Substitutions in a nanobody against an antibiotic biosynthesis monooxygenase

The target was an antibiotic biosynthesis monooxygenase from Pseudomonadota, or possibly one domain of it. The site comprised two helical stretches and a short loop, with hydrophobic side chains lying among charged ones.

Target sequence: MPGNTSKSQRIYRVDRFAVPISVRAEFLDRVRQTHEVLRTQPGFLQDMLLEQAAGNEHHIVTIVEWEDAAALAPAKVNVQAMQRKMNFDPQEFLAQNGIKAEIGNYLSI

Starting nanobody: QVQLQESGGGLVQAGGSLRLSCAASGSVSIISLMTWYRQAPGKQREWVATMLSSGMLLYASSVEGRFTLSRDNAKNTVYLQMNSLKPEDTAVYYCNLREKKRQYWGQGTQVTVSS

A model of the two together, with the target as the first chain:
């Protein structure tokens, strides 16, 4: 029924990275730049950056809470626009630096 | 406290130009994230353009090439130059400043583009 929607479901974008310590600082700079764009986007609610220090390879988790799934695609487009202006290829950066990534969208339960 | 005041809105014919100003007063950090949003009646708020804290400028695809952000740090003012205006640009334009964990909003300035 138009106009009879269930309550919106929060979407949590959760990315997990295994980051060699030698590139940690640059990796975090890139993450902070991305999150600055995300914070301006309609539907953004909050974010967290978390780190588990583990010797030569740190595990970094980024969490972004969105009002609902409709917010995700426009935000991705605008992050990509920022990356193009910086001549930054995130896939190439991850591969060249041996950074493993696991990306997922989660619903609130 | 930070206060934002938008100005520069008005009525203009399609193809015309306007320059919006967002003046910040109060305890403002120069490391600030400045964003313009707009909202037409009955529609959701739309992101228009952002000046990132680094000074990098980002624009929504609907306005890129027509709108330009600039800044006068001495006046704590951000400008939105709007060229080649279209009727669909009609909206109340709001500036937003995000500083640390706080957001500040102006009261908005009306832009009306007649065909």
């Amino acid at each position: 029924m138009p106009g009879n929607t269930s309550k919106s479901q929060r979407i949590y974008r959760v990315d997990r990275f295994a980051v060699p310590i030698s590139v940690r600082a640059e990796f975090l700079d890139r993450v902070r730049q991305t999150h600055e764009v995300l914070r301006t986007q309609p539907g953004f609610l909050q974010d967290m950056l978390l780190e588990q220090a583990a010797g030569n390879e740190h595990h970094i988790v980024t969490i972004v809470e969105w009002e609902d799934a409709a917010a995700l695609a426009p935000a991705k487009v605008n992050v990509q626009a920022m990356q193009r202006k910086m001549n930054f290829d995130p896939q190439e950066f991850l591969a060249q630096n041996g950074i493993k990534a696991e990306i997922g969208n989660y619903l609130s339960i | 406290q930070v206060q934002l005041q938008e100005s520069g809105g008005g009525l203009v014919q399609a193809g015309g130009s306007l320059r919006l100003s967002c003046a910040a007063s109060g305890s403002v950090s120069i490391i600030s994230l400045m964003t313009w949003y707009r909202q037409a009646p009955g529609k959701q708020r739309e992101w228009v353009a952002t000046m990132l804290s680094s000074g990098m400028l980002l624009y929504a695809s609907s306005v890129e090439g027509r709108f330009t952000l600039s800044r006068d740090n001495a006046k704590n003012t951000v400008y939105l130059q709007m060229n080649s205006l279209k009727p669909e640009d009609t909206a109340v334009y709001y500036c937003n400043l995000r500083e640390k964990k706080r957001q500040y909003w102006g009261q908005g300035t009306q832009v009306t583009v007649s065909s």

All structures and effects here came from prediction rather than experiment, and real binding may differ. Numbering runs sequentially along each chain and follows no antibody scheme.

One target helix presented Glu36, Val37, Arg39 and Thr40, the loop carried Pro42, and the other helix contributed residues from Asn78 to Met86. The nanobody's CDR2 spanned both helices, while CDR1 and CDR3 reached the first. From its framework, Tyr37 hydrogen-bonded to the backbone of target Thr40, and Trp47 lay against target Pro42 and Asn78. Each variant was built on the parent sequence, meaning the best design up to that point.

The first variant put glycine in place of Leu33 in CDR1, and the predicted effect was neutral. The leucine had rested against target Glu36 and Thr40, whereas glycine, lacking a side chain, made no lasting contact. That packing apparently contributed little. The parent sequence kept Leu33.

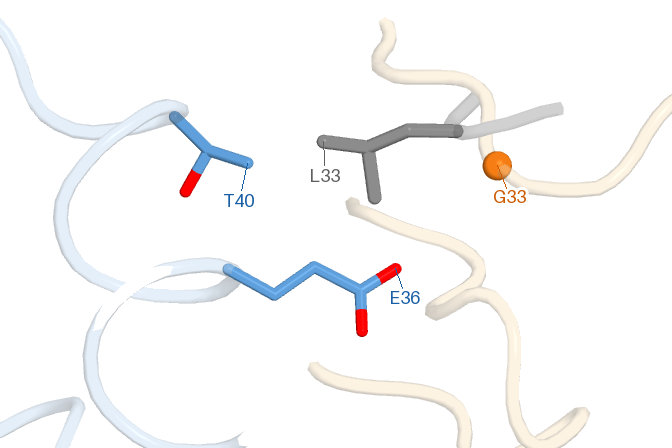
Glycine (orange) in place of Leu33 (gray), with target Glu36 and Thr40 in blue. In every panel, a dashed line is a polar contact in that particular model; the description keeps to bonds found in a majority of the models.

Methionine in place of Leu33 had a strongly negative predicted effect. Where leucine had met target Glu36 and Thr40, no contacts could be assigned, because the nanobody was no longer placed reliably. Since glycine was tolerated, the trouble probably lay in accommodating methionine's longer side chain.

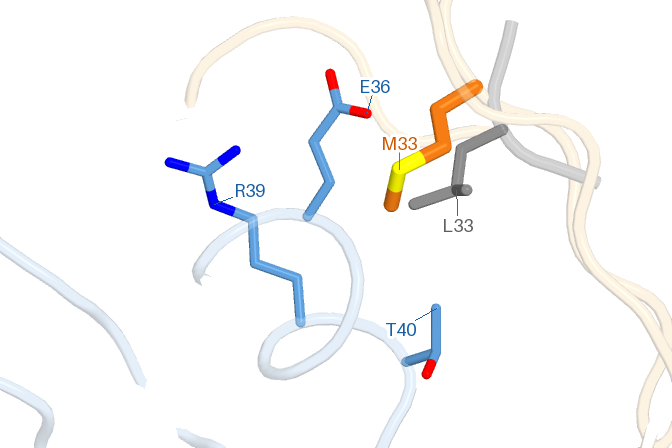
Methionine in place of Leu33, with target Glu36, Arg39 and Thr40.

With leucine in place of Met56 in CDR2, the predicted effect was positive. Methionine had packed against target Lys85 and Met86; leucine kept those contacts and also reached Met82. A branched, less flexible hydrophobic side chain may fit more snugly against this methionine-rich helix face. This variant became the parent sequence.

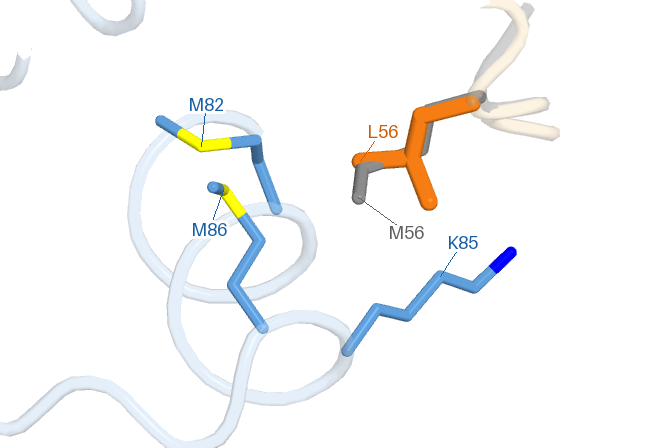
Leucine in place of Met56, with target Met82, Lys85 and Met86.

Tyrosine in place of Arg98 in CDR3 gave a large negative predicted effect. The arginine had lain along target Arg39 and hydrogen-bonded to its backbone, but with tyrosine the complex had no dependable arrangement. A rigid ring presumably could not deliver a hydrogen bond donor to the spot that arginine reached.

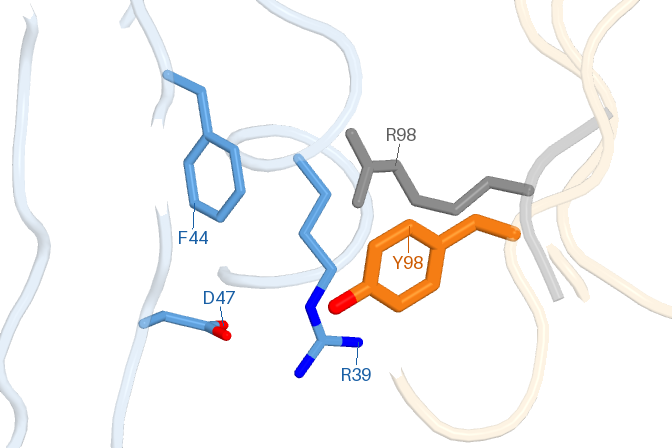
Tyrosine in place of Arg98, with target Arg39, Phe44 and Asp47.

For alanine in place of Leu52 in CDR2, the predicted effect was strongly negative. In the parent sequence this leucine touched target Glu36, Val37 and Met82, bridging the helices. The alanine variant's position was uncertain, plausibly because a methyl group is too small to fill that space.

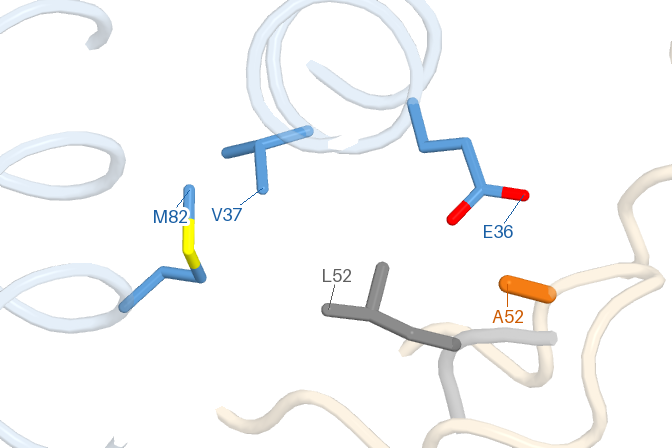
Alanine in place of Leu52, with target Glu36, Val37 and Met82.

Lysine was tried in place of Leu33, with a negative predicted effect. Leucine's packing against target Glu36 and Thr40 gave way to a glancing contact with Glu36, and no salt bridge appeared despite the opposite charges. As with methionine, a long, flexible side chain seemed to suit this position less well than having none.

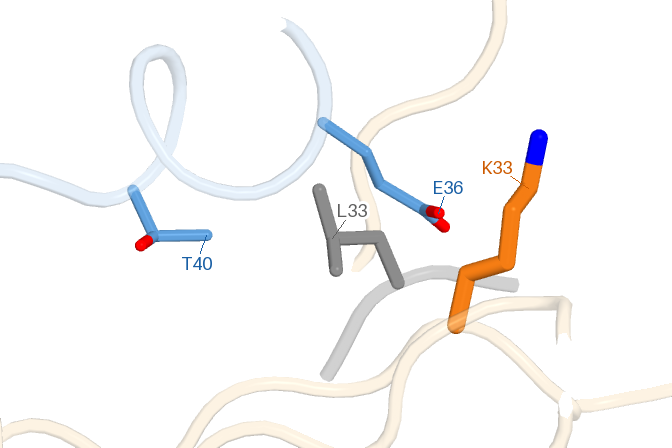
Lysine in place of Leu33, with target Glu36 and Thr40.

Asparagine in place of Ser53 in CDR2 produced a strongly negative predicted effect. Serine had hydrogen-bonded to target Glu36 through its backbone and its hydroxyl, while the variant could not be positioned with confidence. An amide can also donate hydrogen bonds, but its different reach and geometry may not have matched this close approach to the carboxylate.

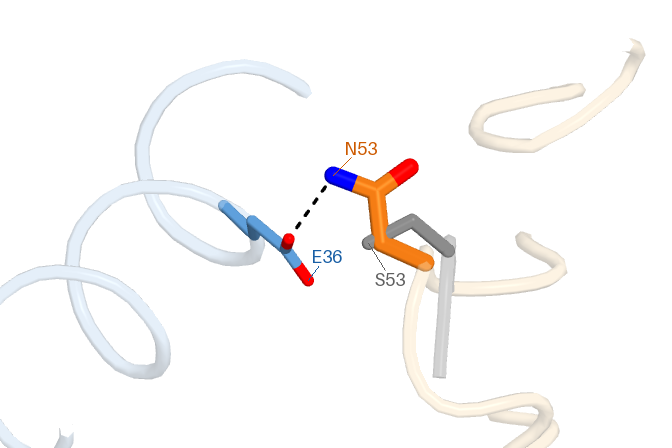
Asparagine in place of Ser53, with target Glu36.

The next variant combined threonine in place of Ser53 with tyrosine in place of Arg98, and its predicted effect was strongly negative. The original residues had hydrogen-bonded to target Glu36 and Arg39 respectively; the new complex was too uncertain to read. Tyr98 had been very damaging alone, so the result said little about threonine.

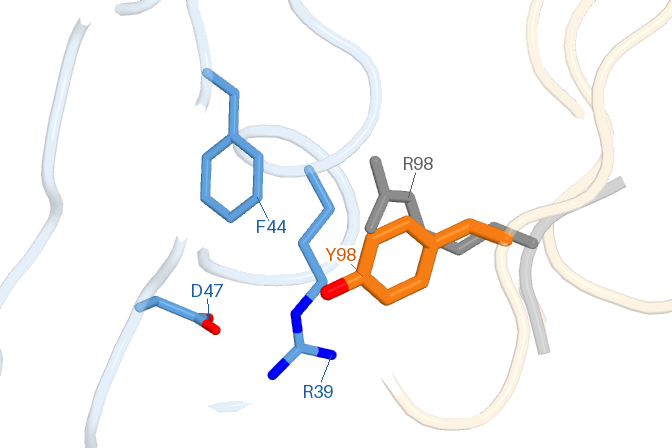
Tyrosine in place of Arg98, one of the paired substitutions, with target Arg39, Phe44 and Asp47.

When arginine stood in place of Ser53, the predicted effect was negative. The backbone hydrogen bond to target Glu36 survived, and the hydroxyl's bond was exchanged for packing and a salt bridge with that glutamate. However, the new positive charge also sat near target Arg39, and repulsion or added bulk may have outweighed the salt bridge.

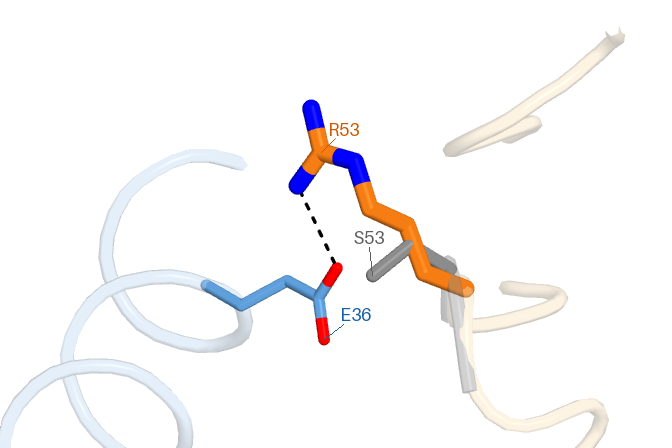
Arginine in place of Ser53, with target Glu36.

Glutamate in place of Leu56, together with proline in place of Leu57, had an essentially neutral predicted effect. Glutamate still packed against target Lys85 but gave up Met82 and Met86, and nanobody Leu52 lost contact with target Val37. Proline preserved the backbone hydrogen bond from position 57 to Lys85. The contacts did not explain why the lost packing cost so little, and neither substitution was kept.

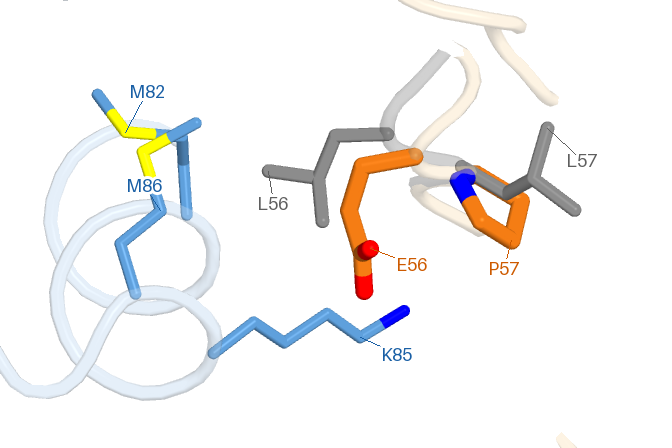
Glutamate in place of Leu56 and proline in place of Leu57, with target Met82, Lys85 and Met86.

Valine in place of Leu52 was paired with isoleucine in place of Leu57, and the predicted effect was strongly negative. The shorter valine retained target Glu36 but no longer reached Val37 or Met82. Isoleucine kept the backbone bond to target Lys85, which also gained packing from nanobody Leu58. Given the alanine result, shortening residue 52 was the likelier cause, though the pair was not separated here.

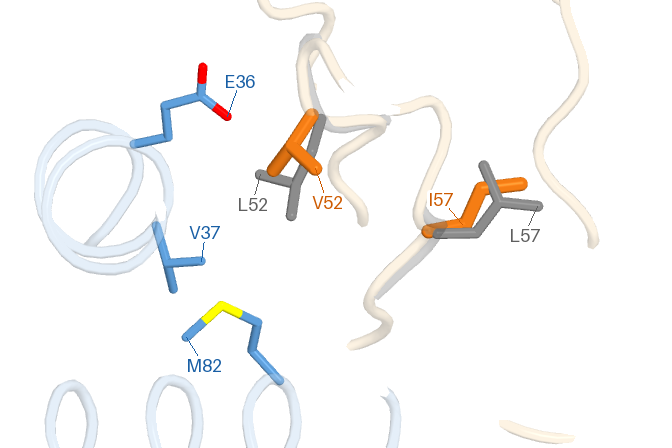
Valine in place of Leu52 and isoleucine in place of Leu57, with target Glu36, Val37 and Met82.

Serine in place of Leu58 in CDR2 brought a large negative predicted effect. Leucine had nestled among target Val37, Ala81 and Met82, whereas serine only grazed Asn78 and Met82. Nanobody Leu56 also lost its packing against target Lys85. A small polar side chain probably left the hydrophobic patch between the helices poorly covered.

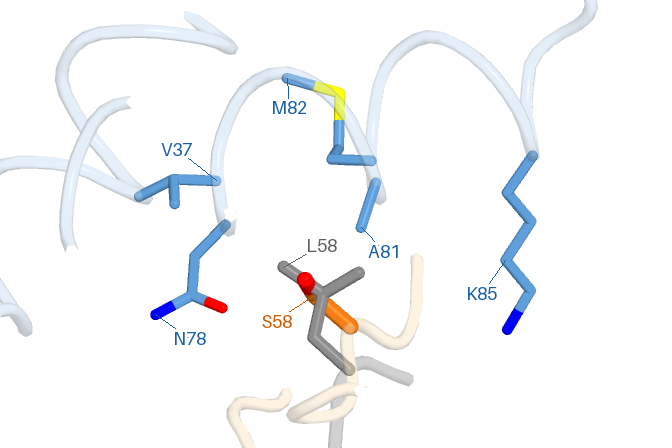
Serine in place of Leu58, with target Val37, Asn78, Ala81, Met82 and Lys85.

With threonine in place of Ser53 and isoleucine in place of Leu57, the predicted effect was positive. Threonine preserved serine's backbone and hydroxyl hydrogen bonds to target Glu36 and added packing against it, presumably through the extra methyl group. Isoleucine made the same backbone bond to target Lys85 as leucine. The visible change was at position 53, but the gain belonged to the pair, and both entered the parent sequence.

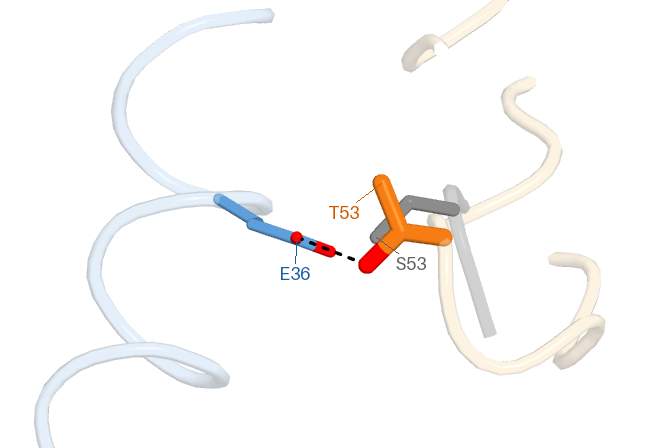
Threonine in place of Ser53, one of the paired substitutions, with target Glu36.

On this parent sequence, tyrosine in place of Arg98 had a strongly negative predicted effect. The ring still lay against target Arg39, but the hydrogen bond to its backbone was gone. Nanobody Leu52 and Leu56 both lost target Met82, suggesting that the disturbance spread across the interface. A new hydrogen bond from nanobody Lys101 to the backbone of target Asp47 evidently did not compensate.

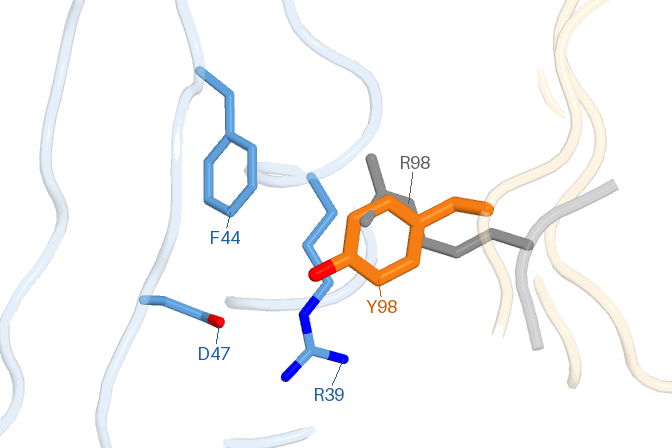
Tyrosine in place of Arg98, with target Arg39, Phe44 and Asp47.

Proline in place of Met34 in CDR1 yielded a positive predicted effect. Neither residue made persistent contact with the target, and nanobody Leu52 lost its packing against target Glu36, so the contacts did not account for the gain. Proline restricts the backbone and might have favored a useful CDR1 conformation, though that is conjecture. Pro34 was carried forward.

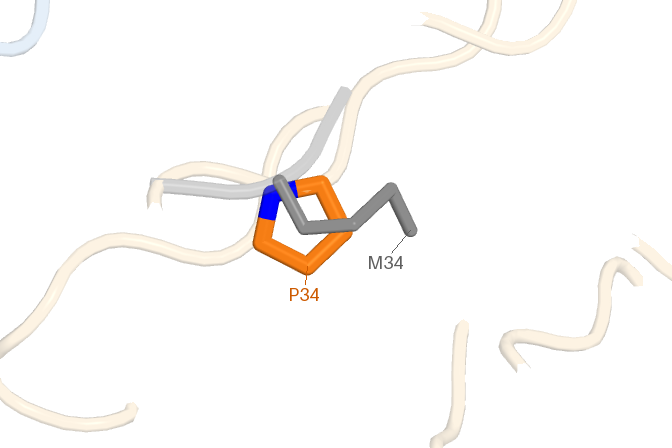
Proline in place of Met34, with no target residue near enough to be drawn.

Leucine in place of Ile57 and tyrosine in place of Arg98 together gave a negative predicted effect. Position 57 kept its backbone bond to target Lys85. Tyrosine packed against target Arg39 and Phe44 but lacked arginine's hydrogen bond, while nanobody Leu52 regained target Glu36. Earlier variants made tyrosine the main suspect.

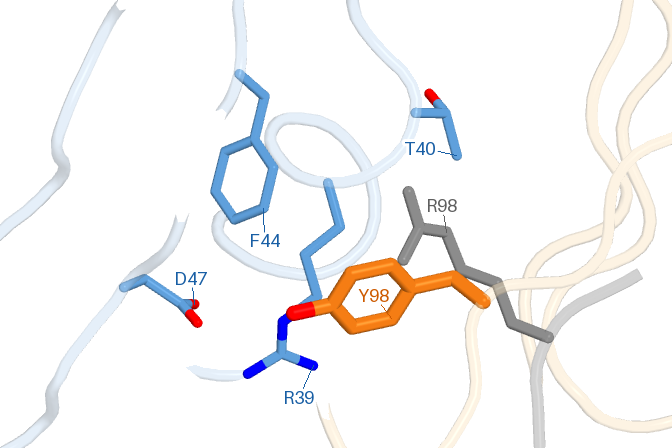
Tyrosine in place of Arg98, one of the paired substitutions, with target Arg39, Thr40, Phe44 and Asp47.

For leucine in place of Ile57 alone, the predicted effect was neutral, and the parent sequence kept isoleucine. Both residues bonded to target Lys85 through the backbone, so the side chain seemed to matter little. This suggested that Thr53 had supplied the earlier paired gain, although Pro34 had been added since.

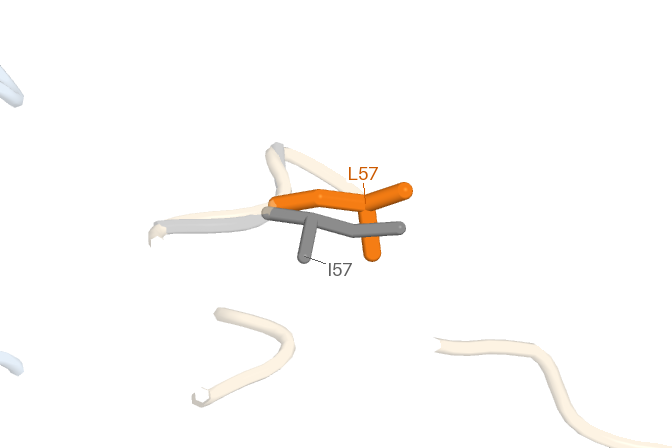
Leucine in place of Ile57, with no target residue near enough to be drawn.

Tyrosine in place of Arg98, made alone on the parent sequence containing Pro34, had a negative predicted effect. The ring again met target Arg39 and Phe44 without the hydrogen bond to the Arg39 backbone, and nanobody Leu52 again recovered target Glu36. Tyrosine was therefore enough to explain the loss when paired with Leu57. Added aromatic packing appeared to be a poor exchange for arginine's polar contact.

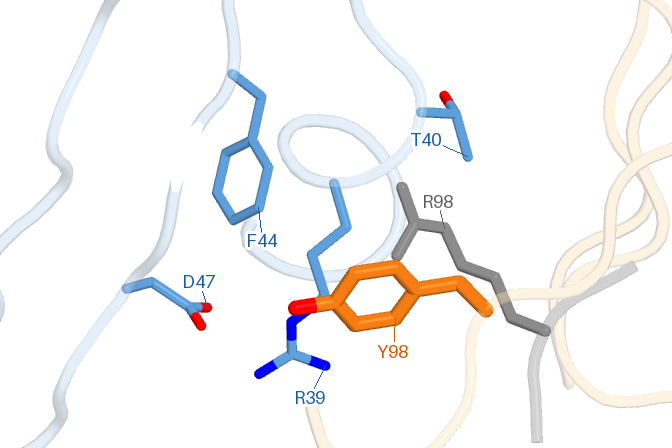
Tyrosine in place of Arg98, with target Arg39, Thr40, Phe44 and Asp47.

The best design overall had this sequence: QVQLQESGGGLVQAGGSLRLSCAASGSVSIISLPTWYRQAPGKQREWVATMLTSGLILYASSVEGRFTLSRDNAKNTVYLQMNSLKPEDTAVYYCNLREKKRQYWGQGTQVTVSS

It carried proline in place of Met34, threonine in place of Ser53, leucine in place of Met56 and isoleucine in place of Leu57. Relative to the start, the combined predicted effect was strongly positive. The interface was modelled with confidence and included a salt bridge between the nanobody's framework Glu64 and target Lys85.

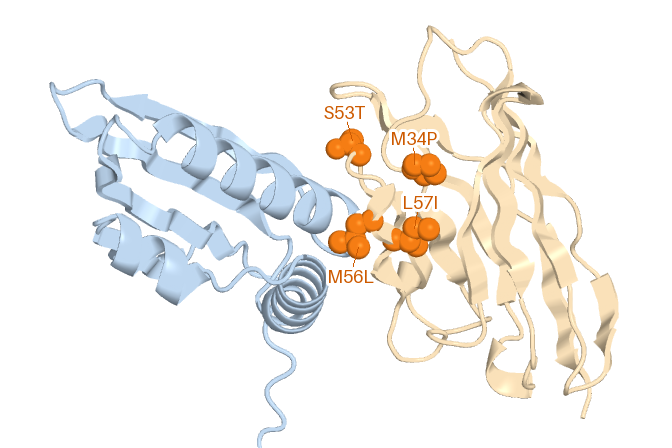
The whole final complex, with the target pale blue, the nanobody pale orange and the side chains that differ from the start as orange spheres.

Against this target, the predictions favored hydrophobic coverage of both helices, flanked by well-placed hydrogen bonds. Leucines at nanobody positions 52 and 58 covered target Val37 and Met82. Leucine at 56 extended that surface toward Met86 and was preferred to methionine, although glutamate was tolerated there alongside Pro57. The favored polar contacts came from a small hydroxyl side chain at 53, probably best as threonine, facing target Glu36, and from arginine at 98, reaching the backbone of target Arg39. Position 57 bonded through its backbone and appeared permissive, while proline at 34 helped without a lasting target contact. Nanobody Tyr37, Trp47 and Thr50 met the target around Thr40 but were never varied.

The predictions disfavored smaller side chains at nanobody positions 52 and 58, methionine or lysine at 33, asparagine or arginine at 53, and tyrosine at 98 in every background tried. Positive charges placed next to target Glu36 were also disfavored at both positions tested, even when a salt bridge formed.